Substitutions in a minibinder modeled against an ArsR family regulator

A tryptophan on a β-strand was the most distinctive residue of the site addressed on the target, a putative ArsR family transcriptional regulator from Catenulispora. The site also included a strand tyrosine, several loop residues and a helical surface bearing serines and basic side chains. All complexes were modeled, so the structures and binding outcomes are predictions, not measurements.

Target sequence, possibly a single domain of the protein: MDTQVEQYELTHPSEDAVELTAVLSALAEPVRLTIVHTVADYAAEGGIACLDVWEKSGLTATKSTMSHHYKVLREAGLVVMWWVGAKKHVRLRRELMDVRWPGLLDAVLADTKAPQSVHAHEKR

Starting minibinder, 92 residues: NLDPQTDVGEVALVLIRFVRENRLEELLEYVRRIADIFRNPFKRGAFYRALERFLRETAEGGSSAAFEEARDDFEAAYYEALDPPTEEELQQ

This is the structural model for those sequences.
């Protein structure tokens, strides 16, 4: 009974509609940058629950503030989000970013001033 | 059971069920209980506007995109009304 609304993506821009200035603007905020790093560090092939991002990142922003930041990231085209039952999930639009702007996301994720998971360092 | 710790996604699923099963009296009672836990009176109007759109999209079985946008907007408005007022809002 409770399975009929799960597993549908929230709206995000088509690949043609993603603009560099929107991407850069979305990344130019410390909480959103931390979200992006955390998603990069912890998301499995099927993404990561937004609640887990909050927990793993150590962010103390309110729930309403986090909701706003996810919307900005999604509308900029940096992430895809979807519902699994009651929970929102998120993943990076890595392939789009790497095709459109090779090296951009890699440079952002290499920034040592942003929070990082310990597991990301082991992949070199 | 509805308290400030209840995940908004669970609130949304309850609302969807009441709308789709045409349980209007239960829906109205549940909405009243939601409003009882809000801590930001400055956001109540925005919450009711987002709720109305979400309920309408749920009832109409509209496009997946319109429904998902209305659900996302509702959940954001819920947290805005649940979270305490900002310092700027308190100065109004």
């Amino acid at each position: 009974m409770d399975t009929q609304v799960e597993q549908y993506e929230l709206t995000h821009p088509s690949e043609d509609a993603v603009e560099l200035t929107a991407v850069l603007s979305a990344l130019a905020e410390p909480v959103r940058l931390t979200i992006v790093h955390t998603v990069a560090d912890y998301a499995a092939e099927g993404g990561i629950a937004c609640l887990d991002v909050w927990e793993k990142s150590g962010l103390t922003a309110t729930k309403s503030t986090m909701s706003h930041h996810y919307k900005v990231l999604r509308e900029a085209g940096l992430v895809v989000m979807w519902w699994v039952g009651a929970k929102k999930h998120v993943r990076l639009r890595r392939e789009l970013m790497d095709v459109r702007w090779p090296g951009l996301l890699d440079a952002v994720l290499a920034d040592t001033k942003a929070p990082q998971s310990v597991h990301a360092h082991e992949k070199r | 059971n509805l308290d400030p710790q209840t995940d908004v996604g669970e609130v949304a699923l309850v609302l969807i069920r009441f709308v789709r099963e045409n349980r209007l009296e239960e829906l109205l009672e549940y909405v009243r209980r939601i409003a009882d836990i809000f801590r930001n009176p400055f956001k109540r109007g925005a919450f009711y506007r987002a709720l109305e759109r979400f309920l309408r999209e749920t009832a109409e079985g509209g496009s997946s995109a319109a429904f998902e946008e209305a659900r996302d907007d509702f959940e954001a408005a819920y947290y805005e009304a649940l979270d305490p007022p900002t310092e700027e809002e308190l100065q109004q």

Each mutant was made from and compared with the template, meaning the best design up to that point. The starting minibinder was the first template.

The first mutant combined Glu10His in binder helix 1 with Glu68Asn and Glu75Lys in helix 4. Glu10 had only grazed target Ala86, Glu68 had lain against target Tyr8 and hydrogen-bonded to target Trp83, and Glu75 had rested on that same tryptophan. Computed binding went down sharply. The binder could not be placed reliably. Removing acidic side chains near a basic site may have been costly, but no single substitution could be blamed.

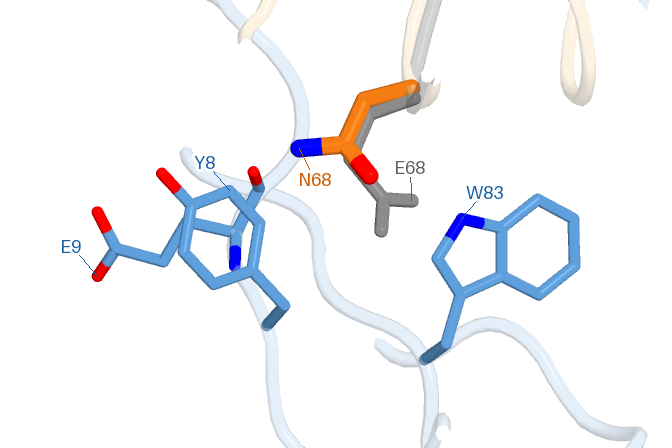
Glu68Asn near target Tyr8, Glu9 and Trp83, with the mutant laid onto the template's pose and the old side chain in gray, the new one in orange and target residues in blue. The close-ups each come from a single predicted structure, whose polar contacts are dashed; the discussion ignores those that don't recur across predictions.

Asp72Ala removed a helix 4 carboxylate that had formed salt bridges with target Arg74 and Lys88 while touching target Leu10. The substitution was expected to reduce affinity greatly. No dependable pose emerged. Because alanine cannot pair with a positive charge, the result suggested that charge pairing here helped anchor the helix.

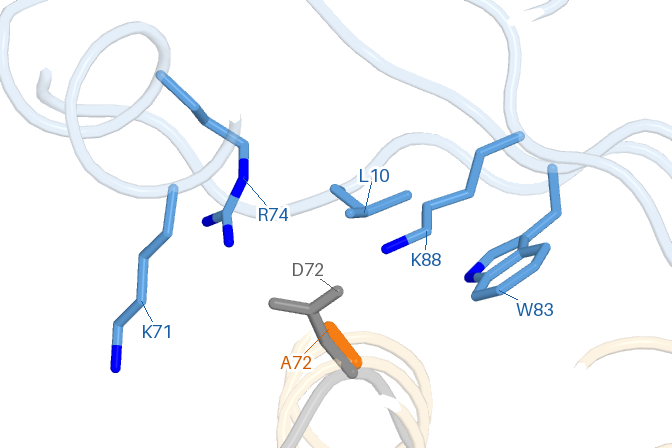
Asp72Ala with target Leu10, Lys71, Arg74, Trp83 and Lys88.

In the loop after helix 4, Asp83Glu lengthened an acidic side chain by one methylene. The aspartate had sat against target Thr62 and hydrogen-bonded to it and to target Ser64, including the serine's backbone. Computed binding went up by a large margin, and this mutant became the template. Glu83 kept those interactions and added a hydrogen bond to the backbone of target Lys63. The extra reach probably let the carboxylate better cap the start of the target helix, where backbone NH groups lack helical partners.

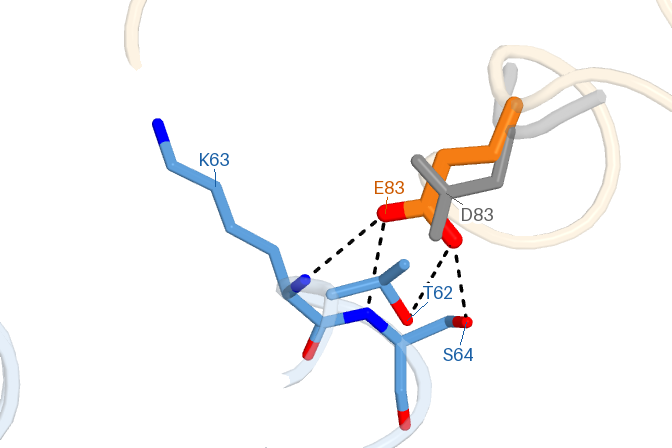
Asp83Glu beside target Thr62, Lys63 and Ser64.

Ser64Arg replaced a small helix 4 residue that had made only glancing contact with target Tyr8. Computed binding stayed about level, and the template was kept. The arginine lay against Tyr8 and hydrogen-bonded to it, but the cost of ordering a long, flexible side chain may have offset those contacts.

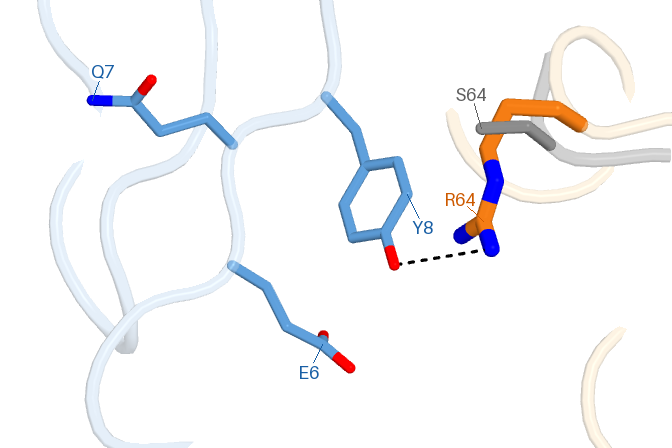
Ser64Arg near target Glu6, Gln7 and Tyr8.

Leu13Trp enlarged the helix 1 residue that had rested on the target loop at Gly85 and Ala86. A large reduction in affinity was expected, and the model gave no trustworthy placement. The indole ring was probably too bulky for a position so close to the loop's backbone.

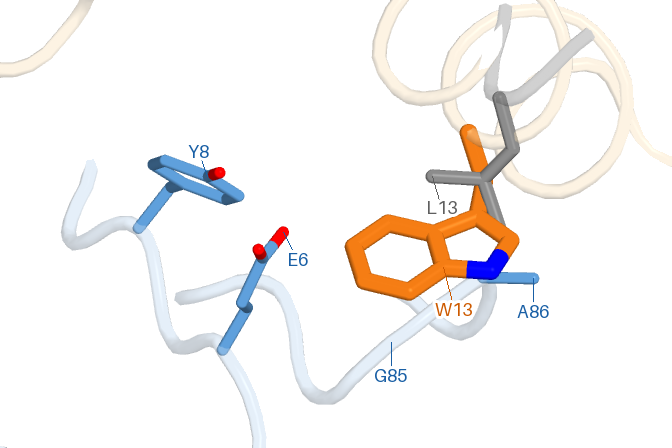
Leu13Trp with target Glu6, Tyr8, Gly85 and Ala86.

Arg71Gln shortened and neutralized a helix 4 side chain that had lain on target Trp83 and hydrogen-bonded to the backbone of target Gly85. Computed binding fell steeply, leaving the pose uncertain. This template apparently relied on arginine's ability to cover an aromatic ring while reaching a backbone carbonyl.

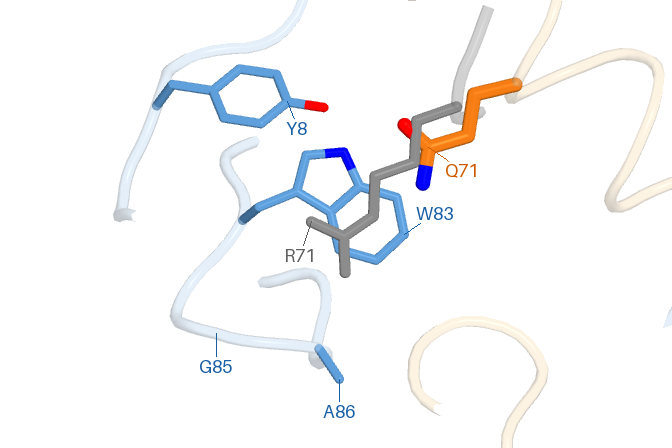
Arg71Gln near target Tyr8, Trp83, Gly85 and Ala86.

Arg71Trp put an aromatic ring in place of the same arginine, with its contacts to target Trp83 and Gly85. This too was expected to reduce affinity greatly. The new tryptophan still met Trp83, but the bond to Gly85 disappeared and the binder shifted. Binder Glu68 gained interactions with target Tyr8, Leu10 and Thr11, whereas Asp72 left target Leu10, Asp73 lost its salt bridge to target Lys71, and Glu75 left Trp83. Accommodating the rigid ring seemed to pull the rest of helix 4 out of position.

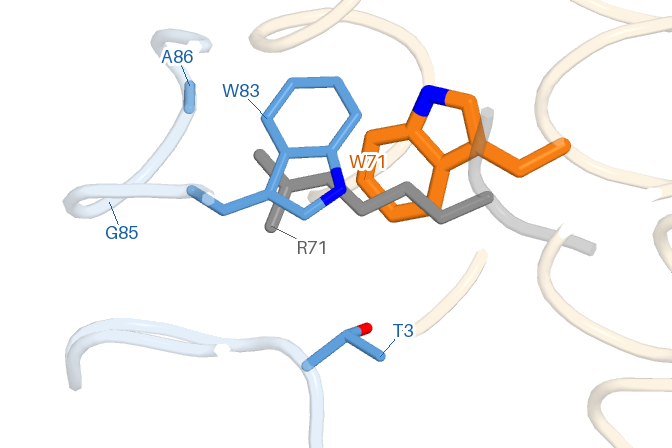
Arg71Trp with target Thr3, Trp83, Gly85 and Ala86.

Another mutant carried Arg49Glu, Glu68Asp and Arg71Gln. Arg49, in helix 3, had made no lasting contact, Glu68 had engaged target Tyr8 and Trp83, and Arg71 had spanned target Trp83 and Gly85. Computed binding went down. Glu49 found no steady partner, and Gln71 kept only the Trp83 contact. Asp68 settled against target Tyr8 and Leu10 and hydrogen-bonded to Tyr8 and Thr11. Binder Glu75 gained a salt bridge to target Lys88, while Asp72 left Leu10 and Glu83 lost its hydrogen bond to target Thr62. The decline was milder than with Arg71Gln alone, perhaps because Asp68 partly compensated.

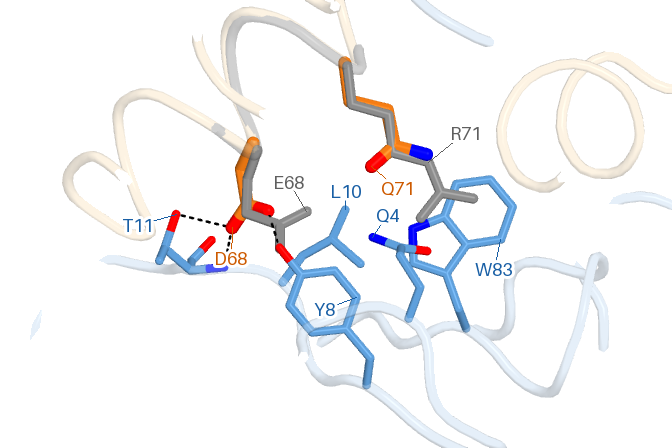
Glu68Asp and Arg71Gln near target Tyr8, Leu10, Thr11 and Trp83, with the template laid onto the mutant's pose.

Leu13Ala trimmed the leucine covering target Gly85 and Ala86 to a methyl group. Computed binding dropped sharply, and no reliable arrangement of the complex was found. Alanine was presumably too short to reach the loop. Together with the tryptophan result, this pointed to a need for a medium-sized nonpolar side chain.

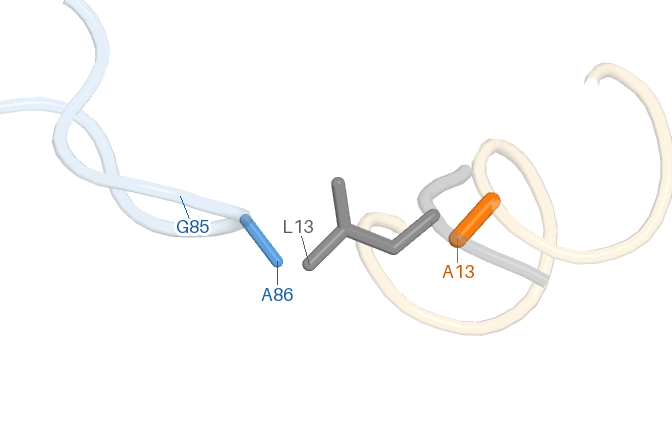
Leu13Ala beside target Gly85 and Ala86.

Val8Phe, Ser64Arg and Glu68Asp were then combined. Val8, in helix 1, had lacked a steady partner, Ser64 had brushed target Tyr8, and Glu68 had touched Tyr8 and hydrogen-bonded to target Trp83. The combination was expected to enhance affinity greatly, and all three substitutions joined Asp83Glu in the template.

Phe8 now lay against Trp83, and Arg64 ran along Tyr8 to hydrogen-bond with the backbone of target Glu9. Asp68 nestled against target Tyr8 and Leu10, with hydrogen bonds to Tyr8 and to the side chain and backbone of target Thr11. Elsewhere, binder Asp7 paired with target Lys63, and Glu75 reached target Ser67 and Lys88. Binder Arg71 gave up its bond to Gly85, and Asp72 parted from Leu10 and Lys88. Plausibly the phenyl ring covered the tryptophan as the shorter acid turned toward Thr11. Ser64Arg alone had changed little, but the individual contributions within this combination were not separated.

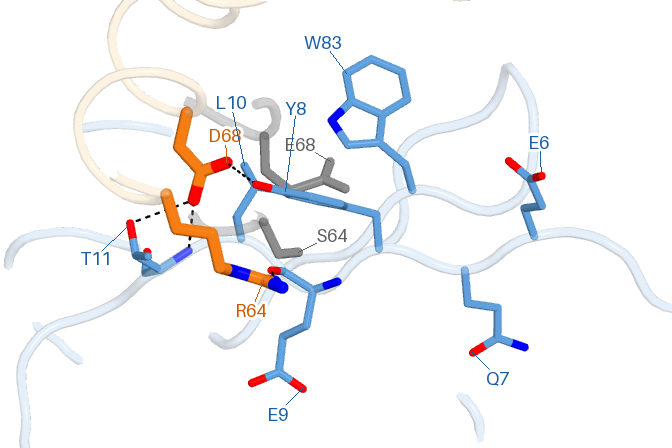
Glu68Asp and Ser64Arg with target Tyr8, Glu9, Leu10, Thr11 and Trp83.

Arg64Val, Phe67Ile and Tyr79Phe all fell in helix 4. Arg64 and Phe67 had both leaned on target Tyr8, with Arg64 also bonded to the target Glu9 backbone, and Tyr79 had covered target Lys63 and Ser64. Computed binding went far down. Val64 still touched Tyr8 and Phe79 kept the tyrosine's partners, but the Glu9 bond was gone and Ile67 made no stable contact. In a shifted pose, binder Asp68 moved from Tyr8 to target Trp83, Glu69 met target Leu10, and Asp7 separated from Lys63. The smaller, β-branched residues may have loosened the grip on Tyr8, although an effect of Tyr79Phe could not be excluded.

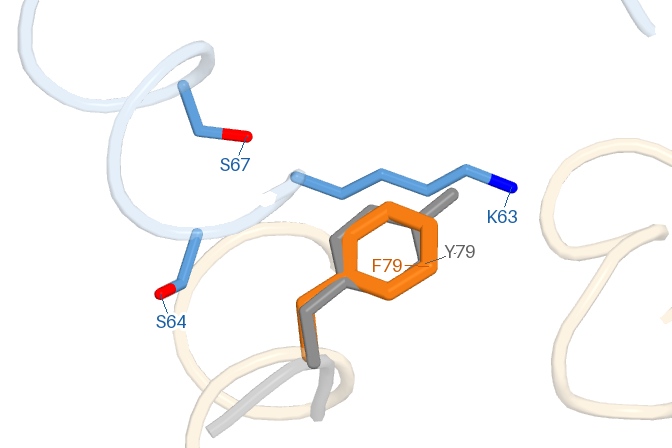
Tyr79Phe near target Lys63, Ser64 and Ser67.

Glu10Ser shortened a helix 1 residue that in this template lay against target Ala86. Expected affinity was essentially unchanged, and the substitution was not retained. Serine only skimmed Ala86, while binder Asp72 came into contact with target Lys71. The glutamate therefore seemed to contribute little.

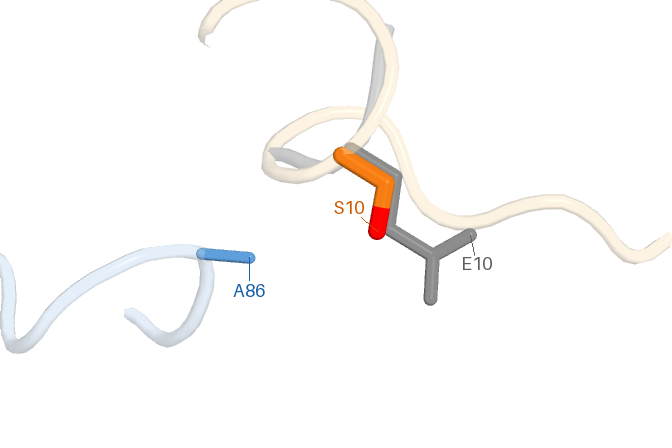
Glu10Ser beside target Ala86.

Asp68Gln exchanged the acid engaging target Tyr8, Leu10 and Thr11 for a longer, neutral amide. It was expected to reduce affinity severely. Glutamine still touched Tyr8 and Leu10, but hydrogen-bonded to target Trp83 instead of Tyr8 and Thr11. Binder Asp7, Arg64 and Phe67 also lost their respective contacts with target Lys63, Glu9 and Tyr8. A short carboxylate apparently suited the donors around Thr11 and helped keep other contacts aligned.

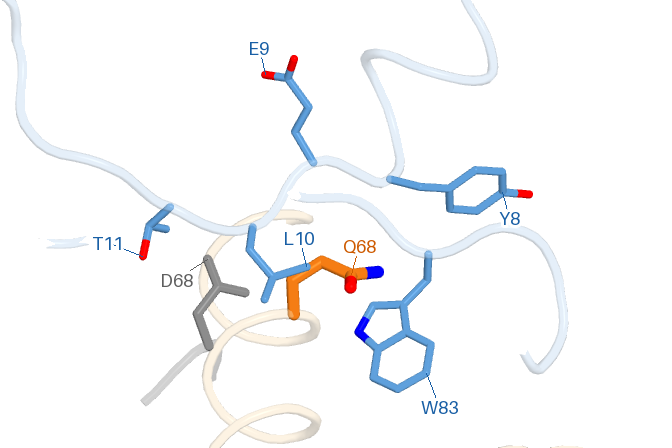
Asp68Gln with target Tyr8, Glu9, Leu10, Thr11 and Trp83.

Arg64Pro, Glu69Arg and Arg71Gln were made together in helix 4. Arg64 had engaged target Tyr8 and Glu9, Glu69 had scarcely reached target Lys71, and Arg71 had rested on Tyr8 and target Trp83. Computed binding held roughly steady, so the template stood. Pro64 only grazed target Tyr8 and Thr11, Arg69 had no lasting partner, and Gln71 stayed on Trp83. Glutamine may have been tolerated here because Arg71 had already lost its Gly85 bond, and Phe8 and Asp68 now supported this region. The accompanying substitutions left that explanation uncertain.

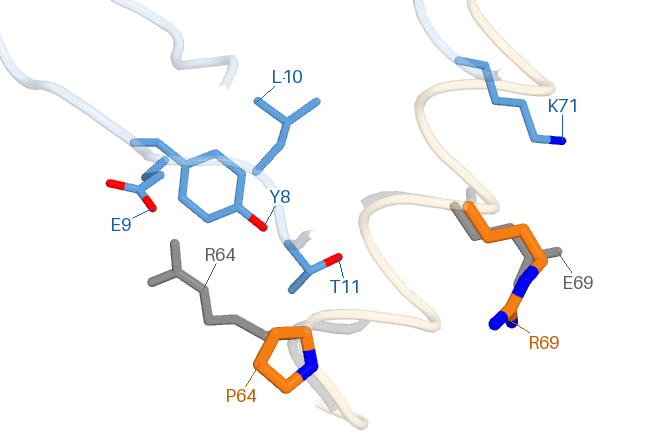
Arg64Pro and Glu69Arg near target Tyr8, Glu9, Leu10, Thr11 and Lys71.

Arg71Trp, Asp72Gln and Asp73Leu neutralized consecutive helix 4 residues. Arg71 had contacted target Tyr8 and Trp83, while Asp72 and Asp73 had formed salt bridges with target Arg74 and Lys71, respectively. Computed binding went down steeply, and the binder's position could not be established. The loss of charge pairing and the bulk of tryptophan probably both contributed, in line with the single mutants at positions 71 and 72.

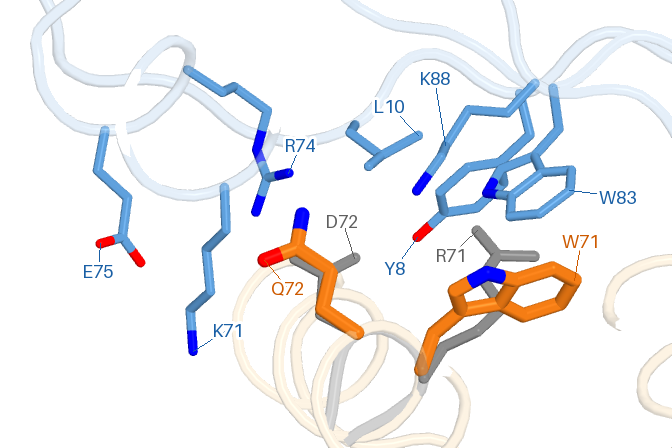
Asp72Gln and Arg71Trp near target Lys71, Arg74, Trp83 and Lys88, with the mutant laid onto the template's pose.

Glu83His altered the loop residue that had touched target Thr62 and hydrogen-bonded to target Ser64 and the backbone at Lys63 and Ser64. The change was expected to reduce affinity. Histidine kept only the Thr62 contact, and new hydrogen bonds from binder Glu75 to target Ser67 and from Glu80 to target Ser64 did not make up the difference. An imidazole was likely a poorer helix cap than a carboxylate.

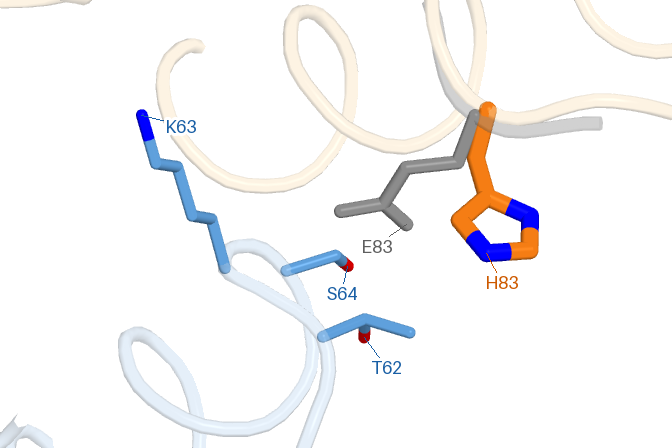
Glu83His beside target Thr62, Lys63 and Ser64.

Ala76Ile enlarged a helix 4 residue that had only just reached target Ser64 and Ser67. Computed binding went up, and the substitution was kept. Isoleucine fitted against target Ser67 and His68, while binder Asp72 gained contact with target Lys71 and Glu75 hydrogen-bonded to Ser67. The larger nonpolar side chain probably filled space that alanine had left between the helices.

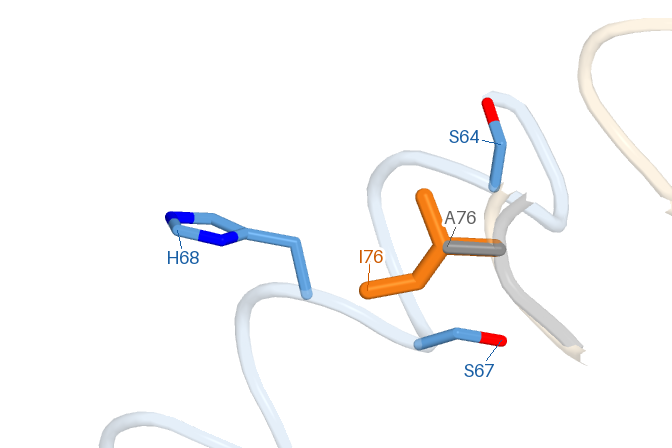
Ala76Ile with target Ser64, Ser67 and His68.

This mutant was the best of the series, carrying Val8Phe, Ser64Arg, Glu68Asp, Ala76Ile and Asp83Glu. Its computed binding was far above that of the starting minibinder, and its interface was predicted with confidence.

Final sequence: NLDPQTDFGEVALVLIRFVRENRLEELLEYVRRIADIFRNPFKRGAFYRALERFLRETAEGGSRAAFDEARDDFEIAYYEALEPPTEEELQQ

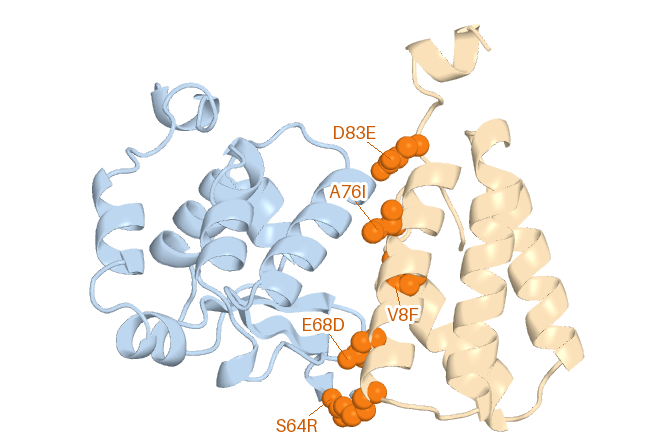
The whole final complex, with the target in pale blue, the binder in pale orange and the side chains that differ from the start as orange spheres.

Overall, the predictions favored an interface carried by binder helix 4 and the following loop, with acids of the appropriate length. These were a short aspartate at position 68 for target Tyr8 and Thr11, and a longer glutamate at 83 for the backbone of target Lys63 and Ser64. Between them, binder Asp72, Asp73 and Glu75 paired with target Arg74, Lys71 and Lys88, although only Asp72 was tested alone. Nonpolar contact was favored from a leucine at 13 against target Gly85 and Ala86, and an isoleucine at 76 against target Ser67 and His68. Aromatic residues at binder positions 8, 67 and 79 covered target Trp83, Tyr8 and the Lys63 region, respectively, but their separate contributions were unresolved.

The predictions disfavored neutral replacements for the acids at binder positions 68, 72 and 83, a much larger or smaller residue at 13, and tryptophan at 71. Arginine was the safest choice at 71, where tolerance of glutamine depended on the surrounding sequence. Positions 10, 64 and 69 appeared more permissive, each accepting a quite different side chain in at least one mutant with little change in computed binding.